# Fitting a minibinder to a methionine-rich strand

An exposed protein strand poses two chemical problems at once: its backbone needs hydrogen-bond partners, while its oily side chains need shelter from water. This site, on an Enterobacteriaceae response regulator with a CheY-like receiver domain and an HTH DNA-binding domain, combined a methionine-rich strand with a partly charged helix.

Target sequence: MSSRARTGVKMMMTALTLAEPRYQVRVLSNNYFFWLGVKNLVRQQGKPTADIQWVKENNDGQQRLLCQEIYATPIAQKWLVFTESEQVDNLSVMLPDDRVNILSDRLAMTELQEQLKNPTFSRRRRDKQLTRSEARVCSLIRQGFTLVRIAQILNKSPKTIYTHKRNAMDKFHCDTLVEFNRKMNLMEQQALYN

Starting binder, 93 residues: NATYSIEGDWIIYEDIIEIGDRYYRLYMAYQKDYEEEAREGLEILIETLENNPEKFQPGSVLVIRLYAEDTDELVAQIIARPLSEEEVEEARQ

Backbone model:
Amino acid sequence: MSSRARTGVKMMMTALTLAEPRYQVRVLSNNYFFWLGVKNLVRQQGKPTADIQWVKENNDGQQRLLCQEIYATPIAQKWLVFTESEQVDNLSVMLPDDRVNILSDRLAMTELQEQLKNPTFSRRRRDKQLTRSEARVCSLIRQGFTLVRIAQILNKSPKTIYTHKRNAMDKFHCDTLVEFNRKMNLMEQQALYN
Amino acid sequence: NATYSIEGDWIIYEDIIEIGDRYYRLYMAYQKDYEEEAREGLEILIETLENNPEKFQPGSVLVIRLYAEDTDELVAQIIARPLSEEEVEEARQ
Repeated sequence: MSSRARTGVKMMMTALTLAEPRYQVRVLSNNYFFWLGVKNLVRQQGKPTADIQWVKENNDGQQRLLCQEIYATPIAQKWLVFTESEQVDNLSVMLPDDRVNILSDRLAMTELQEQLKNPTFSRRRRDKQLTRSEARVCSLIRQGFTLVRIAQILNKSPKTIYTHKRNAMDKFHCDTLVEFNRKMNLMEQQALYN
Repeated sequence: NATYSIEGDWIIYEDIIEIGDRYYRLYMAYQKDYEEEAREGLEILIETLENNPEKFQPGSVLVIRLYAEDTDELVAQIIARPLSEEEVEEARQ
């Protein structure tokens, strides 16, 4: 057909028609044997293959798209996300706390089987999420404002702003501003500021 | 009510669209180099919603994902969520 028909892309179309609680599975990890275990156990349960997905390359772009998909779907949709142990807390801060369960790709097979049979979607601990104040500070840092200027904008002391920044960086396990800003970009499309 | 942002090589777009007398929240993300392909995907998504209004009621979602043939990398994601009458009313405020 036109230039559209000869493009270098493959298109996948998926329809999710959600009448009852059902969960999606995403594996963001290059751990092939863990993925194989998930795939086989889910298929033994008769779960549709469209409900599971392997994201071998767990980079910032792929995490952004996962966030977009989860926030775009109806609140009744539940998500079971497996990722590297060191990424569990990072994704926990970025994703909804009452419909997404985020687990390590180092689970023992028996625990994996239990989670796939009887997933739980309990609210995550509050201390793992950005507070409203922390989110506001992060937004202004991303816009390029200095801490002094942020203090003026929010009518707070610079010490208070630094504390909010530090707490946010600790929740993201960031030691540098470059790493922190990259993770903030992953969150901007979310309802964090609403 | 459209929002638009740029994050590295990605363009992120959210809007509410009307197809016939139905409303959908649209979520788009695409790499800058794939804007034409993303637009074509959006056209296919809109046509699918228009032709299947009973299948895509509130509580459902239609997702289109585009992958580069040479790398198998995701280069675009387009999501439409049908809005209920209550959600449409909230958006008008």

All structures and binding effects described here were computed, not measured.

Initially, the binder's fourth strand paired with the target's backbone from Lys10 to Leu16, while its sheet met target helix residues from Arg64 to Ala72. Each candidate added binder mutations to the running best and replaced it only if predicted to bind better.

## Glu40Asp and Tyr67Trp

The candidate carrying Glu40Asp and Tyr67Trp was predicted to be a stronger binder than the start. Binder position 67 kept its backbone hydrogen bond to target Lys10, and the larger ring extended its packing from target Met12 to Lys10 and Gln53. That broader cover plausibly helped, although Asp40, which made no steady contact, was not tested separately. Both mutations were carried forward.

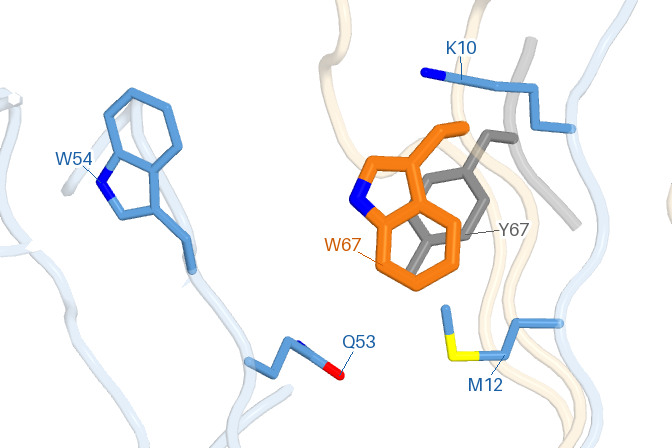
Tyr67Trp, with the old side chain gray, the new one orange, and target Lys10, Met12 and Gln53 blue. Each close-up shows one of several predicted models, with close polar atoms joined by dashes; some don't hold up in repeat predictions, and the text doesn't count them.

## Leu62Gln, Glu69Thr and Ile79Lys

Swapped into the running best, Leu62Gln, Glu69Thr and Ile79Lys severely impaired predicted binding. Binder Leu62 had covered target Met13 and Ala15, binder Glu69 had met target Gly8 through Lys10, and binder Ile79 had rested on the target helix. No reliable complex emerged, perhaps because two hydrophobic contacts turned polar.

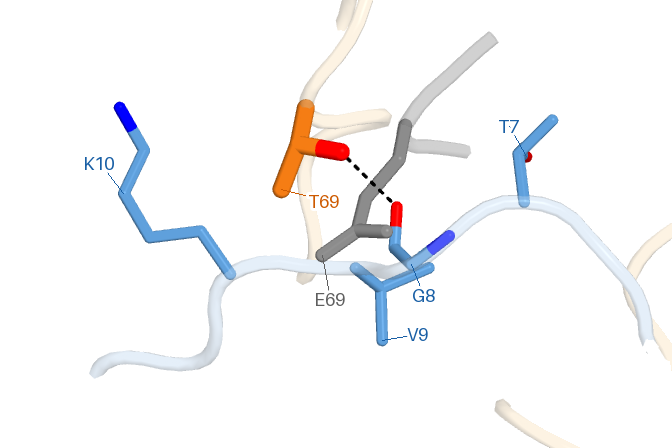
Glu69Thr with target Thr7, Gly8, Val9 and Lys10.

## Ala2Leu, Glu69Asp and Gln77Ala

Consider Ala2Leu, Glu69Asp and Gln77Ala, which worsened modelled binding. Binder position 2 made no steady contact, and the shorter Asp69 stopped packing against target Lys10. Alanine at 77 gave up hydrogen bonds to target Gln68 and the Leu65 backbone, a likely part of the cost.

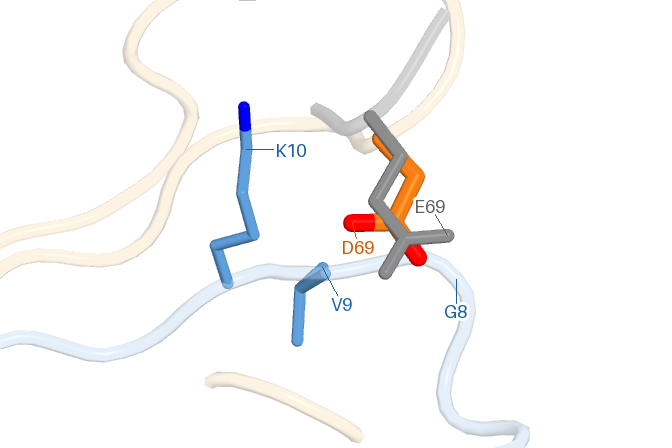
Glu69Asp with target Gly8, Val9 and Lys10, the old binder overlaid on the new pose.

## Glu7Gln, Leu66Ala and Gln77Ser

Following Glu7Gln, Leu66Ala and Gln77Ser, predicted binding was greatly reduced. The binder could not be placed with confidence. It had lost the charge that paired with target Arg64, the bulk that covered target Val9 and Met11, and the amide that reached target Gln68; any could have mattered.

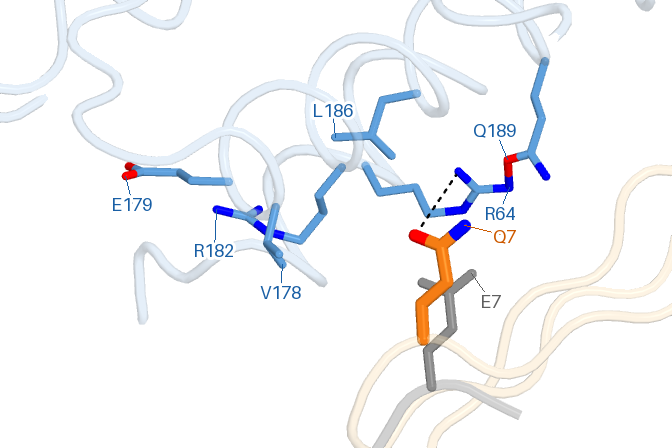
Glu7Gln with target Arg64, Arg182 and Gln189.

## Tyr27His, Ile64Leu and Pro82Leu

With Tyr27His, Ile64Leu and Pro82Leu, the candidate was a weaker predicted binder. Binder His27 traded packing against target Gln68 for a hydrogen bond to target Tyr193. Binder Leu64 still met target Met11 and Met13, and position 82 had no steady partner. Losses elsewhere, including binder Phe56 against target Ala15, suggested a shifted fit.

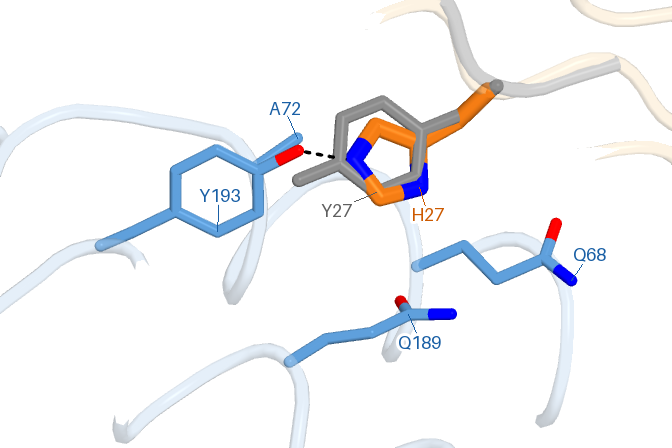
Tyr27His with target Gln68, Ala72 and Tyr193.

## Tyr27Leu, Ile44Glu and Gln77Leu

Introducing Tyr27Leu, Ile44Glu and Gln77Leu impaired computed binding. The mutations removed a ring and a hydrogen-bonding amide that had faced the target helix, and put an acid where isoleucine had touched target Met11. Without a trustworthy pose, these remained only possible causes.

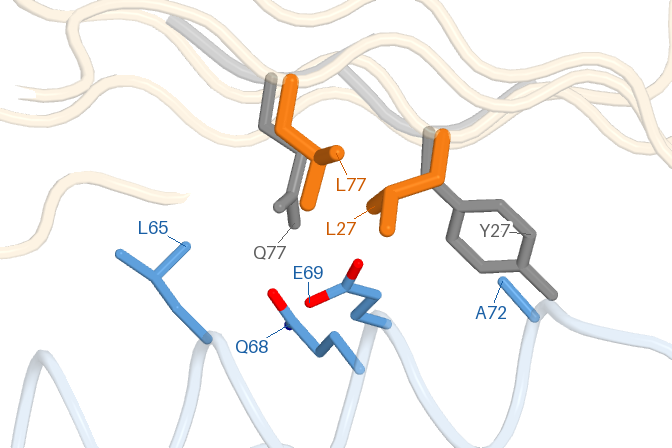
Tyr27Leu and Gln77Leu with target Leu65, Gln68 and Ala72.

## Ile6Val and Gln77His

Next came Ile6Val and Gln77His, which sharply worsened predicted binding. Binder Ile6 had made no steady target contact, whereas Gln77 had hydrogen-bonded to the target helix. A rigid histidine ring may not reproduce glutamine's geometry, but no dependable structure was available to show this.

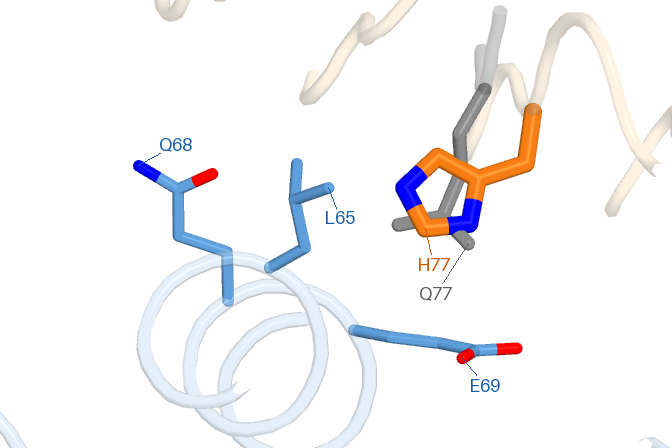
Gln77His with target Leu65, Gln68 and Glu69.

## Ile44Tyr, Arg65Thr and Leu66Ile

After Ile44Tyr, Arg65Thr and Leu66Ile, modelled binding fell steeply. The new arrangement was uncertain, but threonine could not replace binder Arg65's salt bridge to target Glu69. The other mutations reshaped side chains that had fitted against target Met11, possibly crowding it.

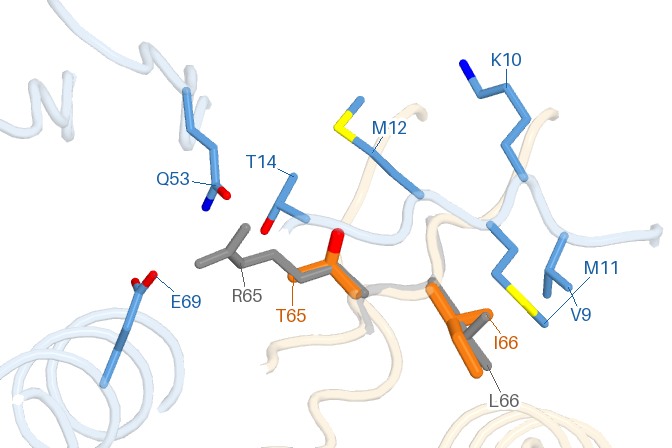
Arg65Thr and Leu66Ile overlaid on the earlier pose, with target Val9, Met11 and Glu69.

## Glu7Asp, Trp67Gly and Ile79Val

The Glu7Asp, Trp67Gly and Ile79Val candidate was expected to be a weaker binder. Binder Gly67 retained the backbone bond to target Lys10 but none of tryptophan's packing, while Asp7 and Val79 only grazed the target helix. Strand pairing apparently could not make up for the lost side-chain contact.

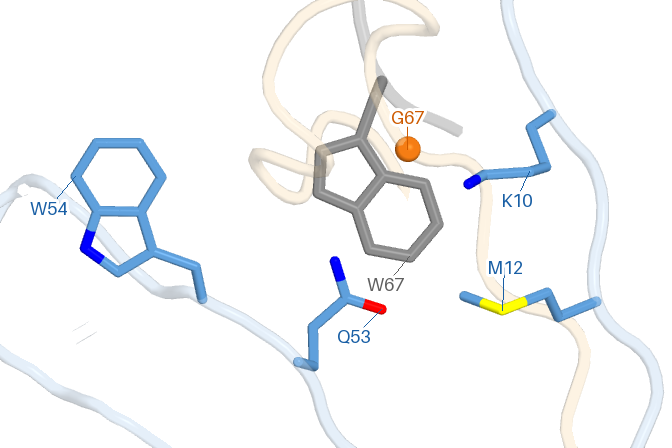
Trp67Gly with target Lys10, Met12 and Gln53.

## Arg65Leu, Trp67Met and Glu73Lys

Placed in the running best, Arg65Leu, Trp67Met and Glu73Lys badly impaired predicted binding. Reversing binder Glu73's charge might have eased repulsion from target Glu57, but the arginine that paired with target Glu69 and the ring over target Met12 were both gone. The pose was too uncertain to separate these effects.

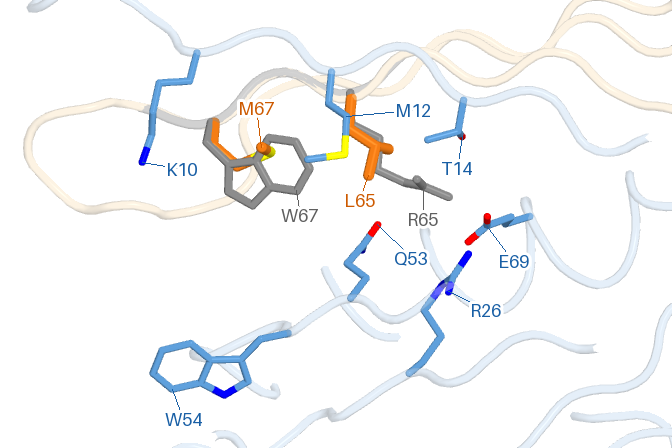
Arg65Leu and Trp67Met overlaid on the earlier pose, with target Lys10, Met12 and Glu69.

## Glu69Trp, Thr71Tyr and Gln77Thr

Take Glu69Trp, Thr71Tyr and Gln77Thr, which made computed binding much worse. Two bulky rings entered the binder loop that had met target Gly8 through Lys10, and threonine was probably too short to keep binder Gln77's hydrogen bonds. The new contacts could not be assigned reliably.

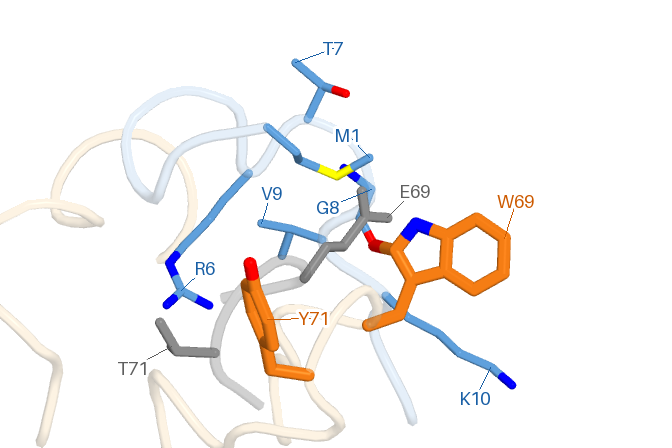
Glu69Trp and Thr71Tyr with target Arg6 through Lys10.

## Ser5Arg, Glu36Asp and Leu74Gln

Following Ser5Arg, Glu36Asp and Leu74Gln, predicted binding was greatly enhanced. Binder Arg5 formed a salt bridge to target Glu188, where serine had lacked a steady partner. Binder Asp36 lost a glancing contact with target Arg6, while binder Gln74 preserved leucine's contacts with target Gln62 and Leu65. The new charge pair may have contributed, but its effect was not isolated. All three mutations joined the running best.

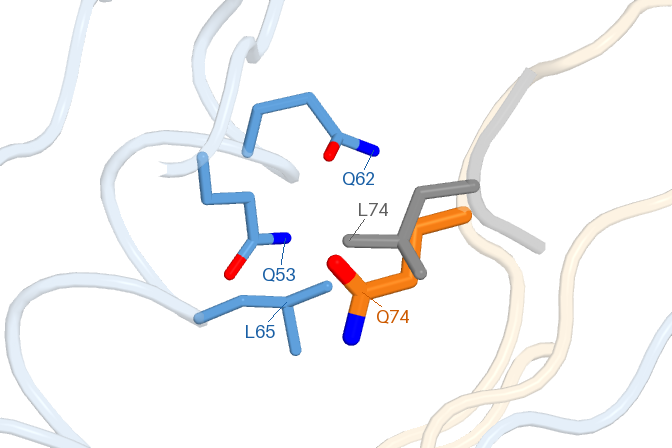
Leu74Gln with target Gln53, Gln62 and Leu65.

## Asp33Tyr and Val63Ser

With Asp33Tyr and Val63Ser, the candidate was a far weaker predicted binder. The contacts did not explain this: binder position 33 remained without a steady partner, and Ser63 even added a hydrogen bond to target Thr14. Serine may have supported the binder's strand less well than valine.

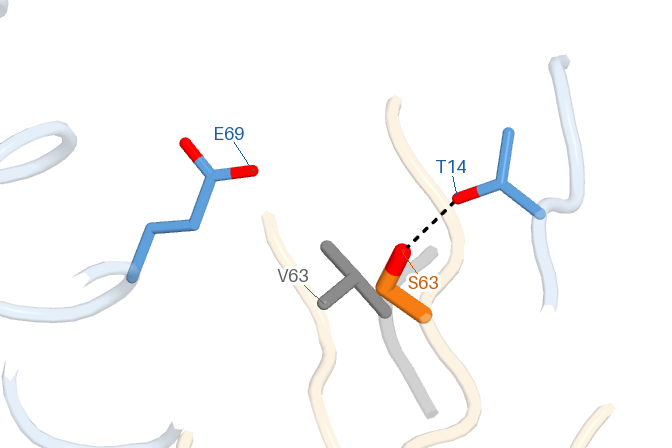
Val63Ser with target Thr14 and Glu69.

## Ala29Pro, Ile44Glu and Ile64Val

Swapping in Ala29Pro, Ile44Glu and Ile64Val strongly impaired modelled binding. Binder positions 44 and 64 still touched target Met11, but one now pressed a charge against that oily side chain. Proline packed against target Leu65 yet may have distorted the binder's sheet, where Gln77 lost its hydrogen bond to target Gln68.

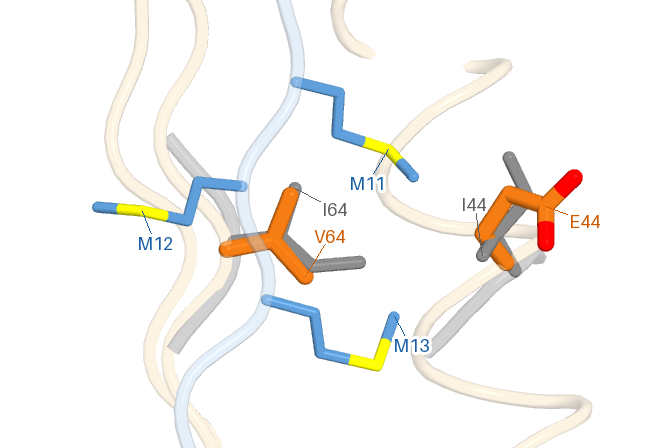
Ile64Val and Ile44Glu with target Met11, Met12 and Met13.

## Glu37Arg, Arg65Trp and Ile79Ser

Consider Glu37Arg, Arg65Trp and Ile79Ser, which greatly worsened predicted binding. These binder positions had supplied, respectively, packing against target Val9, the salt bridge to target Glu69 and hydrophobic cover for the target helix. Disturbing both strand and helix contacts may explain why no convincing complex appeared.

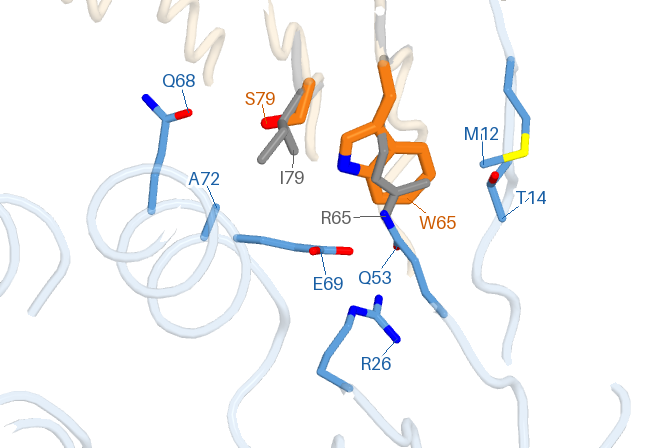
Arg65Trp and Ile79Ser overlaid on the earlier pose, with target Met12, Glu69 and Ala72.

## Trp67Tyr and Gln77Leu

After Trp67Tyr and Gln77Leu, computed binding was reduced. Binder Tyr67 kept its packing against target Lys10 and Met12 and gained a hydrogen bond to target Gln53. Binder Leu77 still touched target Leu65 but lacked glutamine's hydrogen bonds, suggesting that packing alone was insufficient there, though the smaller ring at 67 could share responsibility.

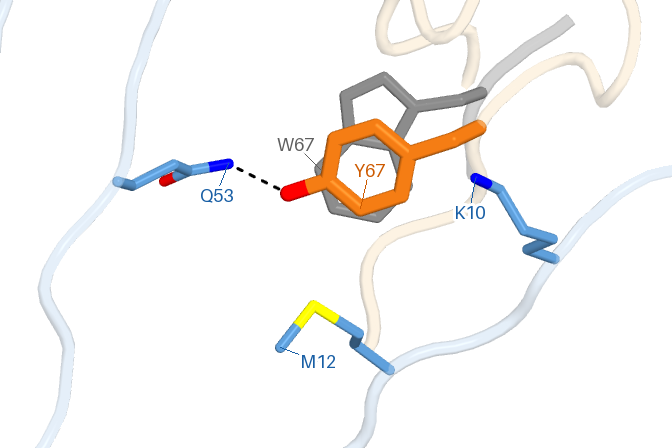
Trp67Tyr with target Lys10, Met12 and Gln53.

## Glu37Tyr and Arg81Tyr

The Glu37Tyr and Arg81Tyr candidate was predicted to bind far more weakly. Binder Tyr37 added a hydrogen bond to the target Thr7 backbone, while binder Tyr81 replaced a hydrogen bond to the target Ala72 backbone with packing. These modest exchanges did not account for so large a drop.

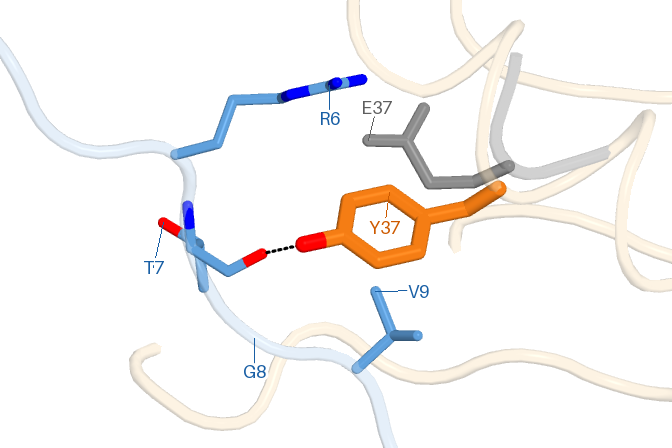
Glu37Tyr with target Arg6, Thr7, Gly8 and Val9.

## Glu7Asp, Ile44Met and Ile64Val

Added to the running best, Glu7Asp, Ile44Met and Ile64Val boosted predicted binding. Binder Met44 reached target Met13 as well as Met11, and binder Val64 still touched both. Binder Asp7 held the salt bridge to target Arg64, and binder Glu37 regained one to target Arg6. A flexible methionine alongside a smaller valine may have fitted the oily patch better. All three mutations were kept.

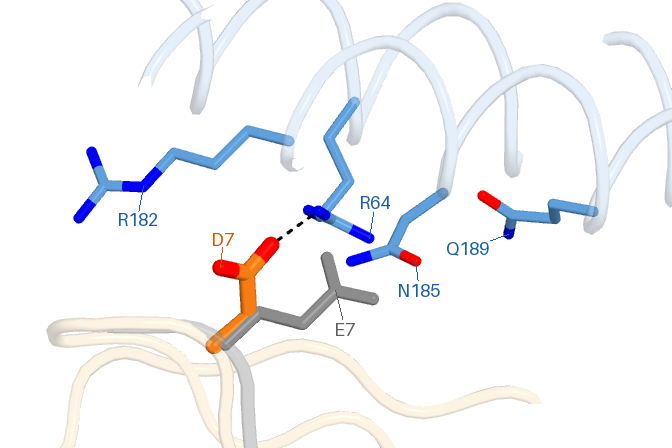
Glu7Asp with target Arg64, Arg182, Asn185 and Gln189.

## What this target wants from a binder

The overall best combined Ser5Arg, Glu7Asp, Glu36Asp, Glu40Asp, Ile44Met, Ile64Val, Tyr67Trp and Leu74Gln. It was predicted to bind far better than the start, with a confidently modelled interface.

Final sequence: NATYRIDGDWIIYEDIIEIGDRYYRLYMAYQKDYEDEARDGLEMLIETLENNPEKFQPGSVLVVRLWAEDTDEQVAQIIARPLSEEEVEEARQ

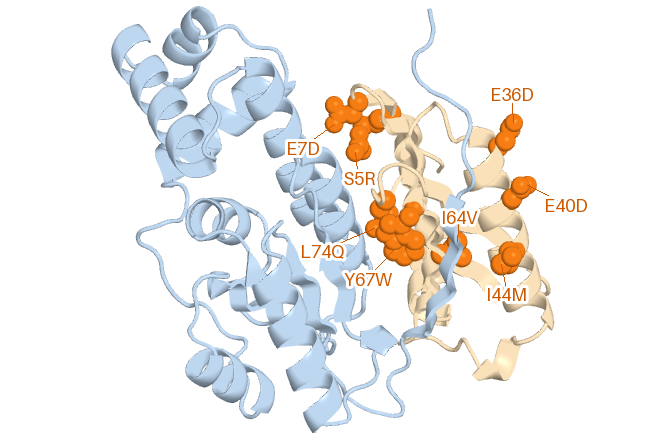
The final complex, with the target pale blue, the binder pale orange and mutated side chains as orange spheres.

Because mutations came in groups, individual preferences remained inferences. Along the target strand, the predictions favored backbone pairing with hydrophobic cover: binder Met44, Leu62, Val64 and Leu66 around target Val9, Met11, Met13 and Ala15, and a broad ring at binder position 67 over target Lys10 and Met12.

At the target helix, they favored an acid at binder position 7 for target Arg64, arginine at 65 for target Glu69, isoleucine at 79 for packing and glutamine at 77 for hydrogen bonds. Every candidate that replaced that glutamine fared worse. Binder Arg5 was less clear-cut, since it ended up near the like-charged target Arg64, without its earlier salt bridge.

The predictions argued against putting charge on the methionine patch, stripping back the side chains at binder positions 66, 67 and 79, or placing proline or glycine in the binder's strands. An extra hydrogen bond was no guarantee of better predicted binding.